User: The target is a nucleoside deaminase from Pseudomonadota, with this sequence: MPGEPAHDLAWLRQAIQWAATARARGNRPFGAVIVSAEGLLLAEAYCNTSESGDCTGHAEINALRQLRTPAQLECLAQATLYASAEPCMMCAGAILCSGIRRVVYGVSNDRLRQLCGQRIDAFRSNMAAVELLALAPQPIACVGPLLADEALEPHAGYWGH

The starting minibinder has this sequence: REISQTAEVPKDTSEEELKRIAGEIMEKLRRIARRHGLDAPLEVTLIDEDGEVLRVESEVVRQ

Computed backbone of the complex, before any changes:
Amino acid sequence: MPGEPAHDLAWLRQAIQWAATARARGNRPFGAVIVSAEGLLLAEAYCNTSESGDCTGHAEINALRQLRTPAQLECLAQATLYASAEPCMMCAGAILCSGIRRVVYGVSNDRLRQLCGQRIDAFRSNMAAVELLALAPQPIACVGPLLADEALEPHAGYWGH
Amino acid sequence: REISQTAEVPKDTSEEELKRIAGEIMEKLRRIARRHGLDAPLEVTLIDEDGEVLRVESEVVRQ
């Protein structure tokens, strides 16, 4: 069930696998999944900015855009979004707008910068996801970093280091 | 409104190091609350690799 440690780790690993898929297809190595309160997969995605030419094609955005029906959208207040890395400012804002109230992420942006240097800065904000999410009118739980070493694996050698 | 952060630390992290890590995260949450003028409960939770809670710190910030 979302909120339990074993379920969070399993779903976060799925997001990390999607990050590896993004890398294998030549994109920035980010993945995301969205899971209902009942533990059902609602959406899954990877970053496709290089494939699509869509500069906003982050994994979190691509996952959220799959949810379009009233029934899917009604689930979101009790859903959890799992991201392989700390959401950037754009994605944290989209999460806030979606009504999702729980976010779990793998590797922090600070940790990615330590590994990846200045090249990642051109594509990700310095604002912590928890800061933008704190502005939501309803509380949004922010869980992370988790599995940070596993979440880093798809990034190895990607950012020119 | 509530501002919370949960983070993983190694299970063999010492009590002194747990206090230090939780204090750093709490100070970050305090700065966020101050910067945005938020009156909120703040909560920091540290868990180990198995999801077991090692430390919880909480406080209320008033502007």

Model: All the structures and binding effects described here are predictions from a computer model, not laboratory measurements.

User: The first round makes the mutation A7→W in the binder. What happens?

Model: A7→W is predicted to weaken binding, so the starting design remains the template, the best design so far on which each round builds. A7, on the binder's first strand, only grazes target G144 and P145. Tryptophan rests against P145, but although aromatic rings often pair well with proline, the added contact brings no benefit here. The contacts do not explain the drop.

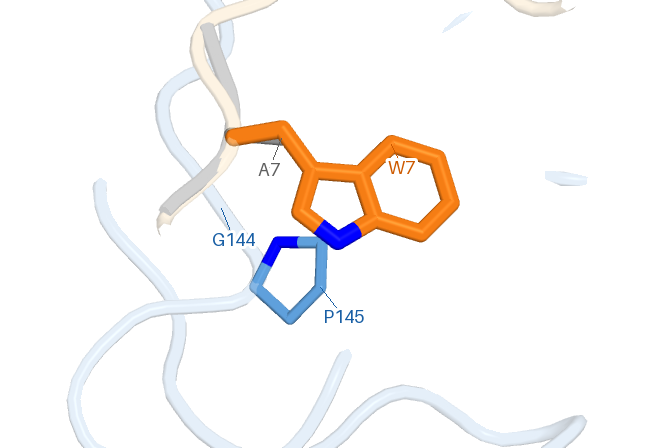
Binder A7→W beside target G144 and P145, with the old side chain in gray, the new one in orange and target residues in blue. The close-ups each come from a single predicted structure, whose polar contacts are dashed; the discussion ignores those that don't recur across predictions.

User: What about E2→T together with A7→M?

Model: With E2→T and A7→M, predicted affinity is lower than the template's. Binder position 2, in a loop, just brushes target P139 with either side chain. Methionine settles against target P145, as tryptophan does, while binder L29 loses its contact with target V130. A larger residue at position 7 may shift how the binder sits, though this round cannot separate the two mutations.

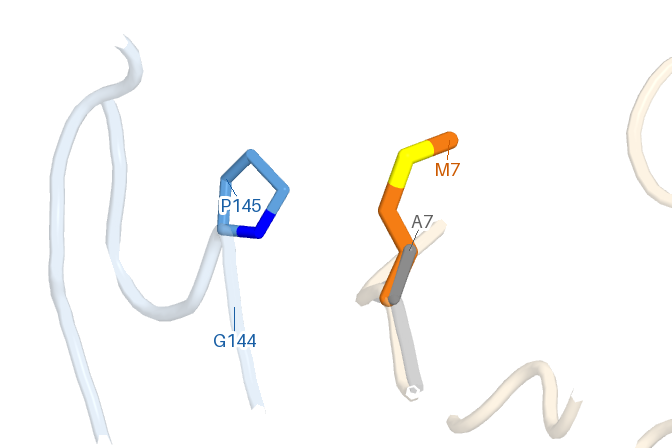
Binder A7→M beside target G144 and P145.

User: How do T6→Y and K28→R fare?

Model: T6→Y with K28→R is predicted to weaken binding greatly. In the template, T6 on the first strand makes backbone hydrogen bonds with the backbone of target C142 and G144 and lies against V143. Binder K28, on the first helix, only skims target A128 and V130. The variant cannot be placed reliably, so its contacts are unknown. Tyrosine may be too large for this closely paired stretch, but neither mutation is tested alone.

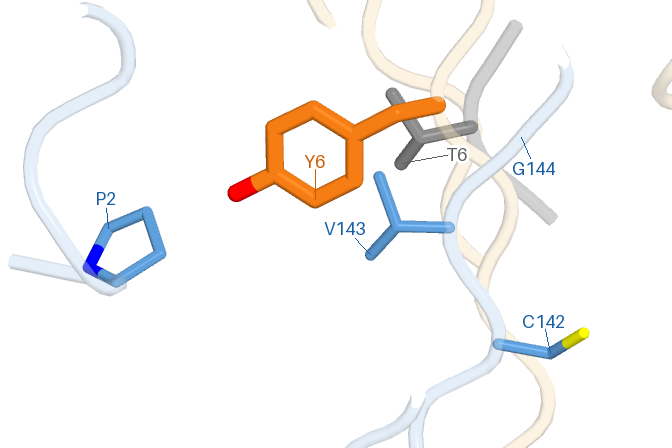
Binder T6→Y with target P2, C142, V143 and G144.

User: And L29→Y with R35→K?

Model: Predicted affinity is far lower for L29→Y with R35→K. Both sit on the binder's first helix, where L29 makes a nonpolar contact with target V130 and R35 forms a salt bridge with target E131. No trustworthy arrangement emerges for the variant. Lysine keeps the positive charge, whereas tyrosine adds bulk and a hydroxyl at a nonpolar contact, so L29→Y seems the likelier cause.

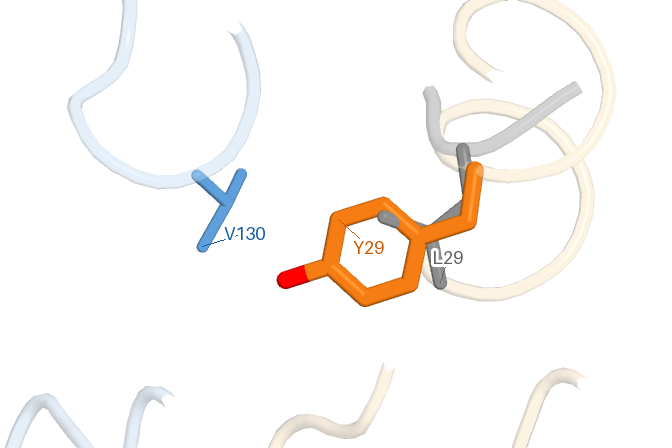
Binder L29→Y beside target V130.

User: What does I32→K do on its own?

Model: I32→K is predicted to weaken binding sharply. I32, on the same helix, leans against target E131. Lysine might seem a natural partner for that glutamate, yet the model finds no dependable way to seat the variant. This suggests that the position needs a compact nonpolar side chain more than an opposite charge.

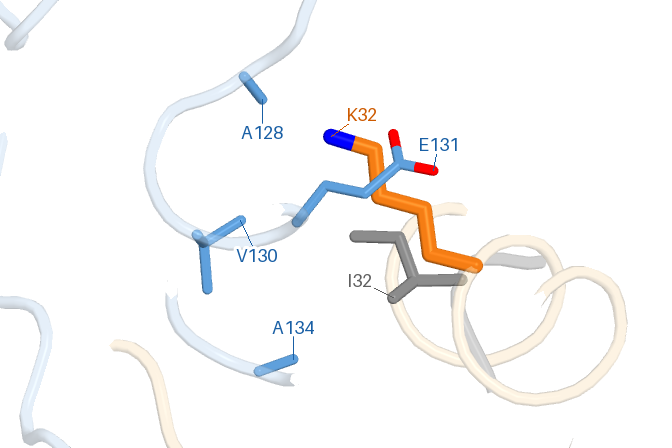
Binder I32→K laid onto the template's pose, with target A128, V130, E131 and A134.

User: What comes of R35→K with L38→P?

Model: R35→K and L38→P give a much lower predicted affinity, and the starting design is still the template. There, R35 pairs with target E131, while L38 in the following loop lightly meets target A134 and L135. The variant's placement is too uncertain to read. Proline restricts the backbone and lacks an amide hydrogen, so it could distort the loop, though its effect is not isolated.

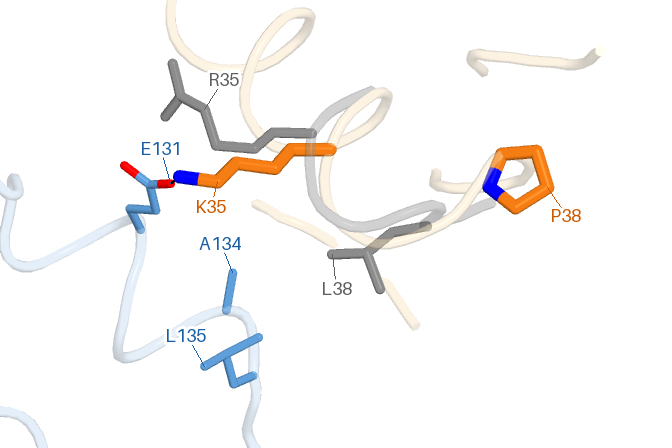
Binder R35→K and L38→P with target E131, A134 and L135.

User: What comes of R35→K with H36→Y?

Model: R35→K with H36→Y is predicted to strengthen binding, and this design becomes the template. K35 keeps the salt bridge to target E131. Like the histidine before it, Y36 on the helix hydrogen bonds to E131 and lies against both E131 and target L135. Its larger ring may cover that patch better, but the contacts are of the same kinds and neither mutation can take the credit alone. Lysine is evidently acceptable at position 35 in this setting, which points toward L29→Y and L38→P as the trouble in the earlier pairs.

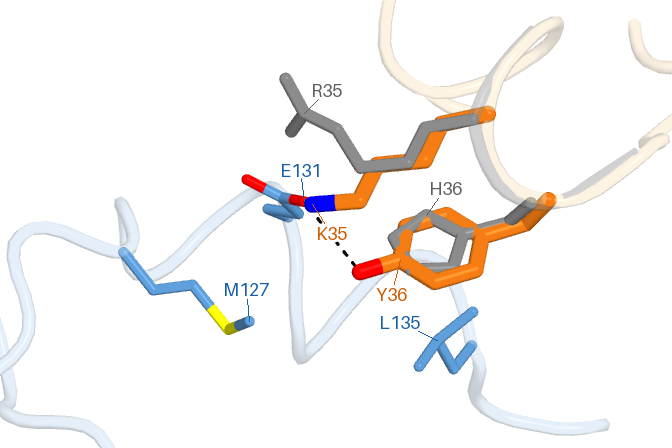
Binder H36→Y and R35→K with target M127, E131 and L135.

User: How does that template respond to E8→H?

Model: Predicted affinity is far lower with E8→H. E8, on the binder's first strand, makes a backbone hydrogen bond with the backbone of target P145, rests on L146 and hydrogen bonds to the backbone of L147. The histidine variant has no reliable position on the target. A shorter, stiffer and mostly neutral side chain probably cannot reproduce glutamate's reach and hydrogen bonding along this loop.

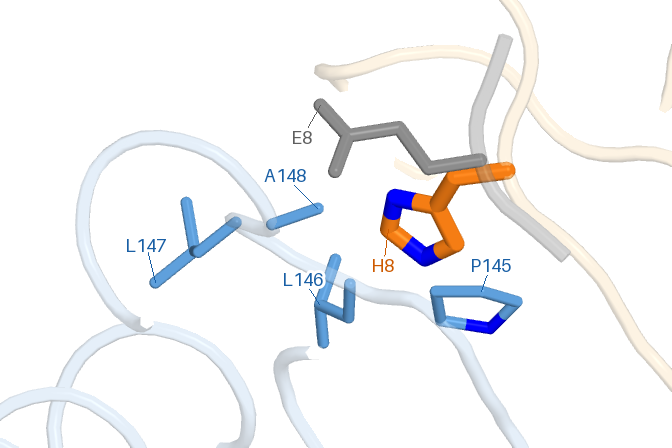
Binder E8→H with target P145, L146, L147 and A148.

User: What about T6→L?

Model: T6→L is predicted to weaken binding severely. Threonine pairs with the backbone of target C142 and G144 and contacts V143, whereas the leucine variant cannot be positioned with confidence. Leucine could in principle make the same backbone bonds, but threonine is small and branches close to the backbone, which favors a strand. Together with the tyrosine round, this suggests that larger side chains fit poorly here.

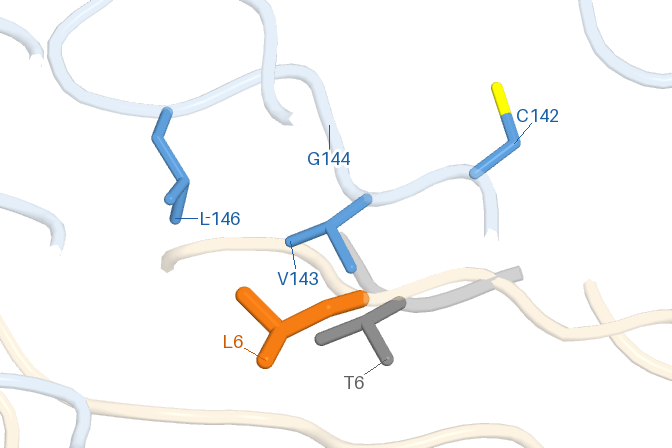
Binder T6→L with target C142, V143, G144 and L146.

User: And R1→M combined with I32→K?

Model: For R1→M with I32→K, predicted affinity is much lower. In the template, R1 at the binder's tip hydrogen bonds to the backbone of target A134, and I32 sits against target V130 and E131. The new contacts cannot be established. Since I32→K alone is very damaging in the starting design, it may account for this result, leaving the effect of R1→M unknown.

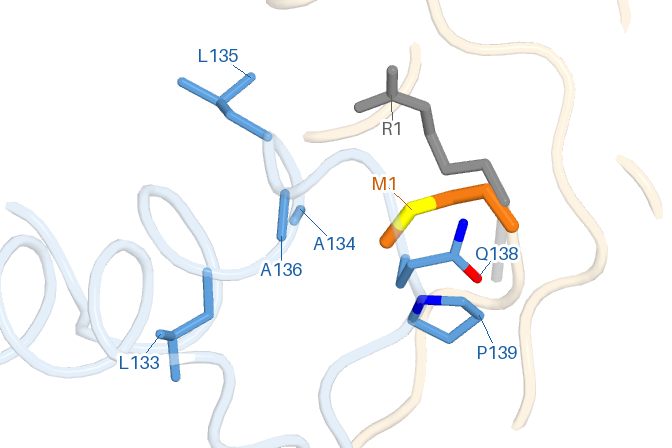
Binder R1→M laid onto the template's pose, with target L133, A134, L135, A136, Q138 and P139.

User: What happens with E8→H and L29→V?

Model: E8→H and L29→V are predicted to weaken binding greatly. They alter both the strand's contact with target P145 through L147 and the helix's contact with target V130, and no credible complex results. E8→H alone already causes a large drop on this template, so the round says little about whether the shorter valine could replace L29.

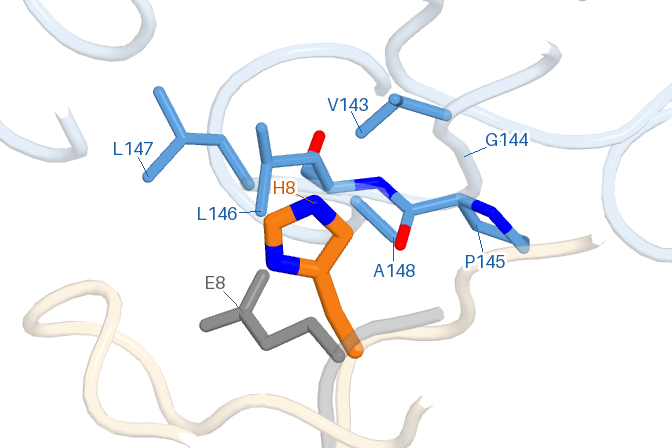
Binder E8→H laid onto the template's pose, with target V143 through A148.

User: How about Y36→R with L38→F?

Model: Y36→R with L38→F leaves predicted affinity far lower. Binder Y36 engages target E131 and L135, while L38 has only a glancing contact with target A134. Where the variant sits is uncertain. Arginine could complement E131 in charge but may be a poor substitute for a ring against L135, and phenylalanine in the loop could also contribute.

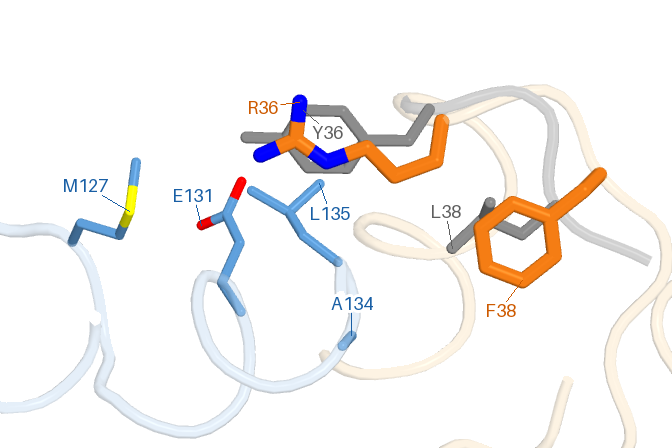
Binder Y36→R and L38→F with target M127, E131, A134 and L135.

User: What does D50→I do?

Model: D50→I leaves predicted affinity essentially unchanged, and the template keeps D50. This binder loop residue lies at the fringe of target P5 and L9, and isoleucine stays just as marginal. A nonpolar side chain presumably gains little when it does not get close enough to be buried.

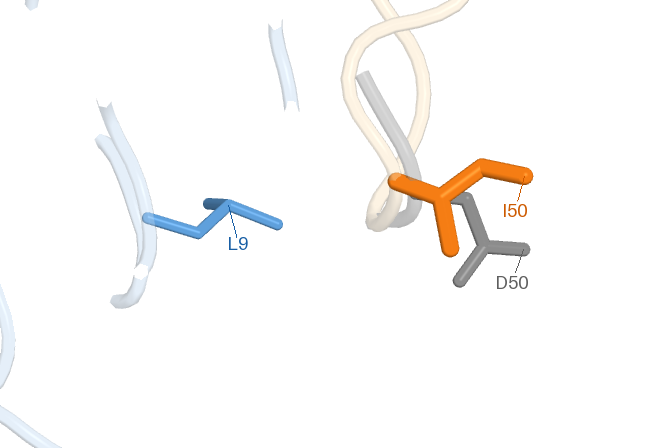
Binder D50→I near target L9.

User: And S4→T together with Y36→S?

Model: The pair S4→T and Y36→S is predicted to weaken binding markedly. S4, on the binder's first strand, makes only faint contact with target V130, A141 and C142, while Y36 is well engaged with target E131 and L135. The model cannot settle on a placement for the variant. Loss of the ring at position 36 is a plausible cause, consistent with the arginine round, but both rounds carry a second mutation.

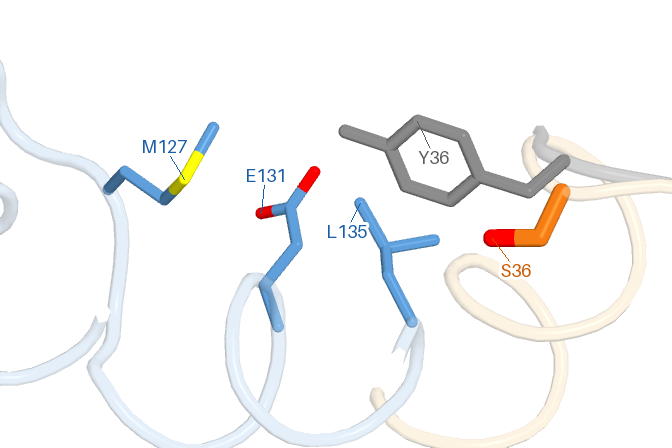
Binder Y36→S laid onto the template's pose, with target M127, E131 and L135.

User: What about S4→N?

Model: Predicted affinity is far higher with S4→N, which joins K35 and Y36 in the template. Where serine hardly reaches the target, asparagine hydrogen bonds to the backbone of target I140 and C142 and fits against A141. Its amide extends farther and can both donate and accept hydrogen bonds, which likely suits the exposed backbone along this target strand.

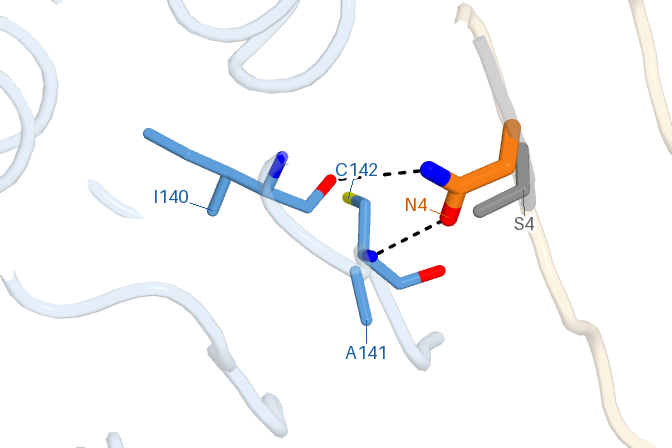
Binder S4→N with target I140, A141 and C142.

User: How does G51→A fare?

Model: G51→A is predicted to weaken binding drastically. G51 sits in a binder loop and only grazes target P5, yet the alanine variant cannot be placed reliably. So slight a contact does not explain the loss. Glycine can adopt backbone angles that are unfavorable for other residues, so the loop's shape may depend on it.

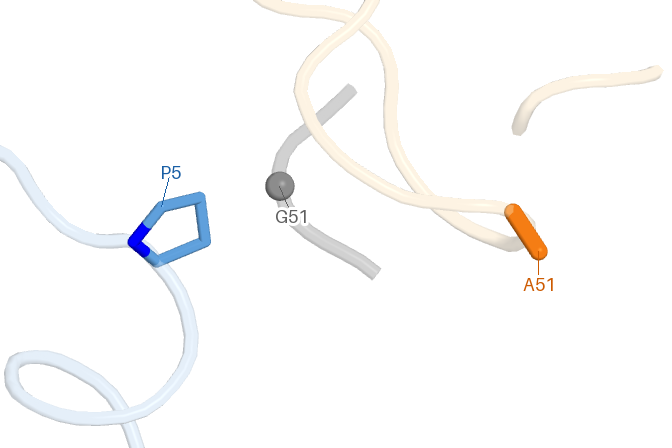
Binder G51→A laid onto the template's pose, near target P5.

User: What happens with N4→V and E49→L?

Model: With N4→V and E49→L, predicted affinity is much lower. Valine loses asparagine's hydrogen bonds to target I140 and C142 and its contact with A141, merely brushing V130 and C142. Binder Q5 also loses its hydrogen bond to target Y105. In the binder loop, E49 skims target L9, and leucine skims L9 and L147. The lost bonds point to N4→V as the main cause, though it is not tested alone.

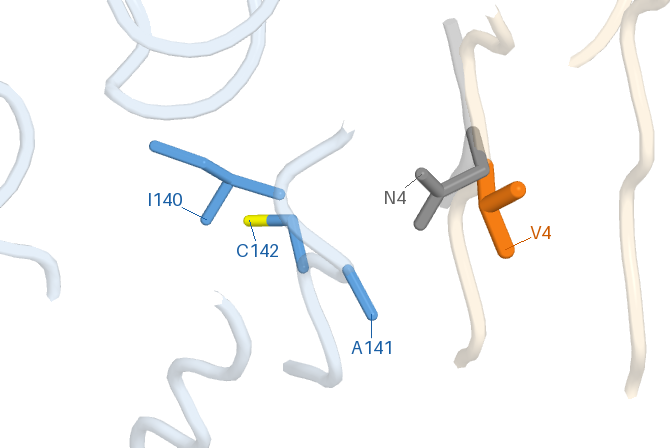
Binder N4→V with target I140, A141 and C142.

User: And A40→V?

Model: A40→V is predicted to weaken binding, so the template stays as it is. Position 40, on the binder's second strand, has no consistent contact with the target as either alanine or valine. However, binder N4 no longer rests against target A141, which hints that the extra bulk shifts the interface indirectly.

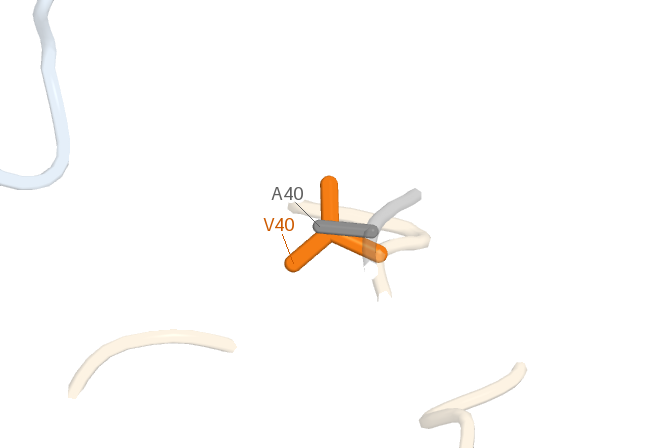
Binder A40→V, with no target residue close enough to be drawn.

User: Which design comes out best overall?

Model: The best carries S4→N, R35→K and H36→Y. Its predicted affinity is far higher than the starting design's, and its interface is modelled with confidence. Its sequence is: REINQTAEVPKDTSEEELKRIAGEIMEKLRRIARKYGLDAPLEVTLIDEDGEVLRVESEVVRQ

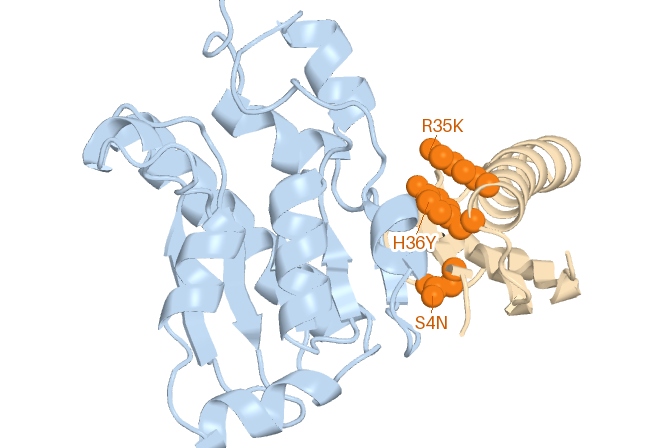
The whole final complex, with the target in pale blue, the binder in pale orange and side chains that differ from the start as orange spheres.

User: What does this target want from a binder?

Model: The predictions favor a binder strand running along target I140 through L147 and satisfying its backbone. That means asparagine at position 4 for hydrogen bonds to I140 and C142, a compact threonine at 6 against V143, and glutamate at 8 beside P145 through L147. Binder Q5 adds hydrogen bonds to target Y105 and G144, while binder R1, E2 and I3 extend the contact to target A134, L135 and P139.

They also favor a helix covering target V130, E131 and L135, with nonpolar isoleucine at binder position 32, a positive charge at 35 and a ring capable of hydrogen bonding at 36. Lysine and tyrosine are the best pair tried at those last two positions.

The predictions argue against larger side chains at binder positions 6, 7 and 40, histidine at 8, lysine at 32 and alanine in place of G51. Replacing L29 or L38, putting valine at 4 or removing the ring at 36 also looks risky, though that evidence comes only from paired mutations.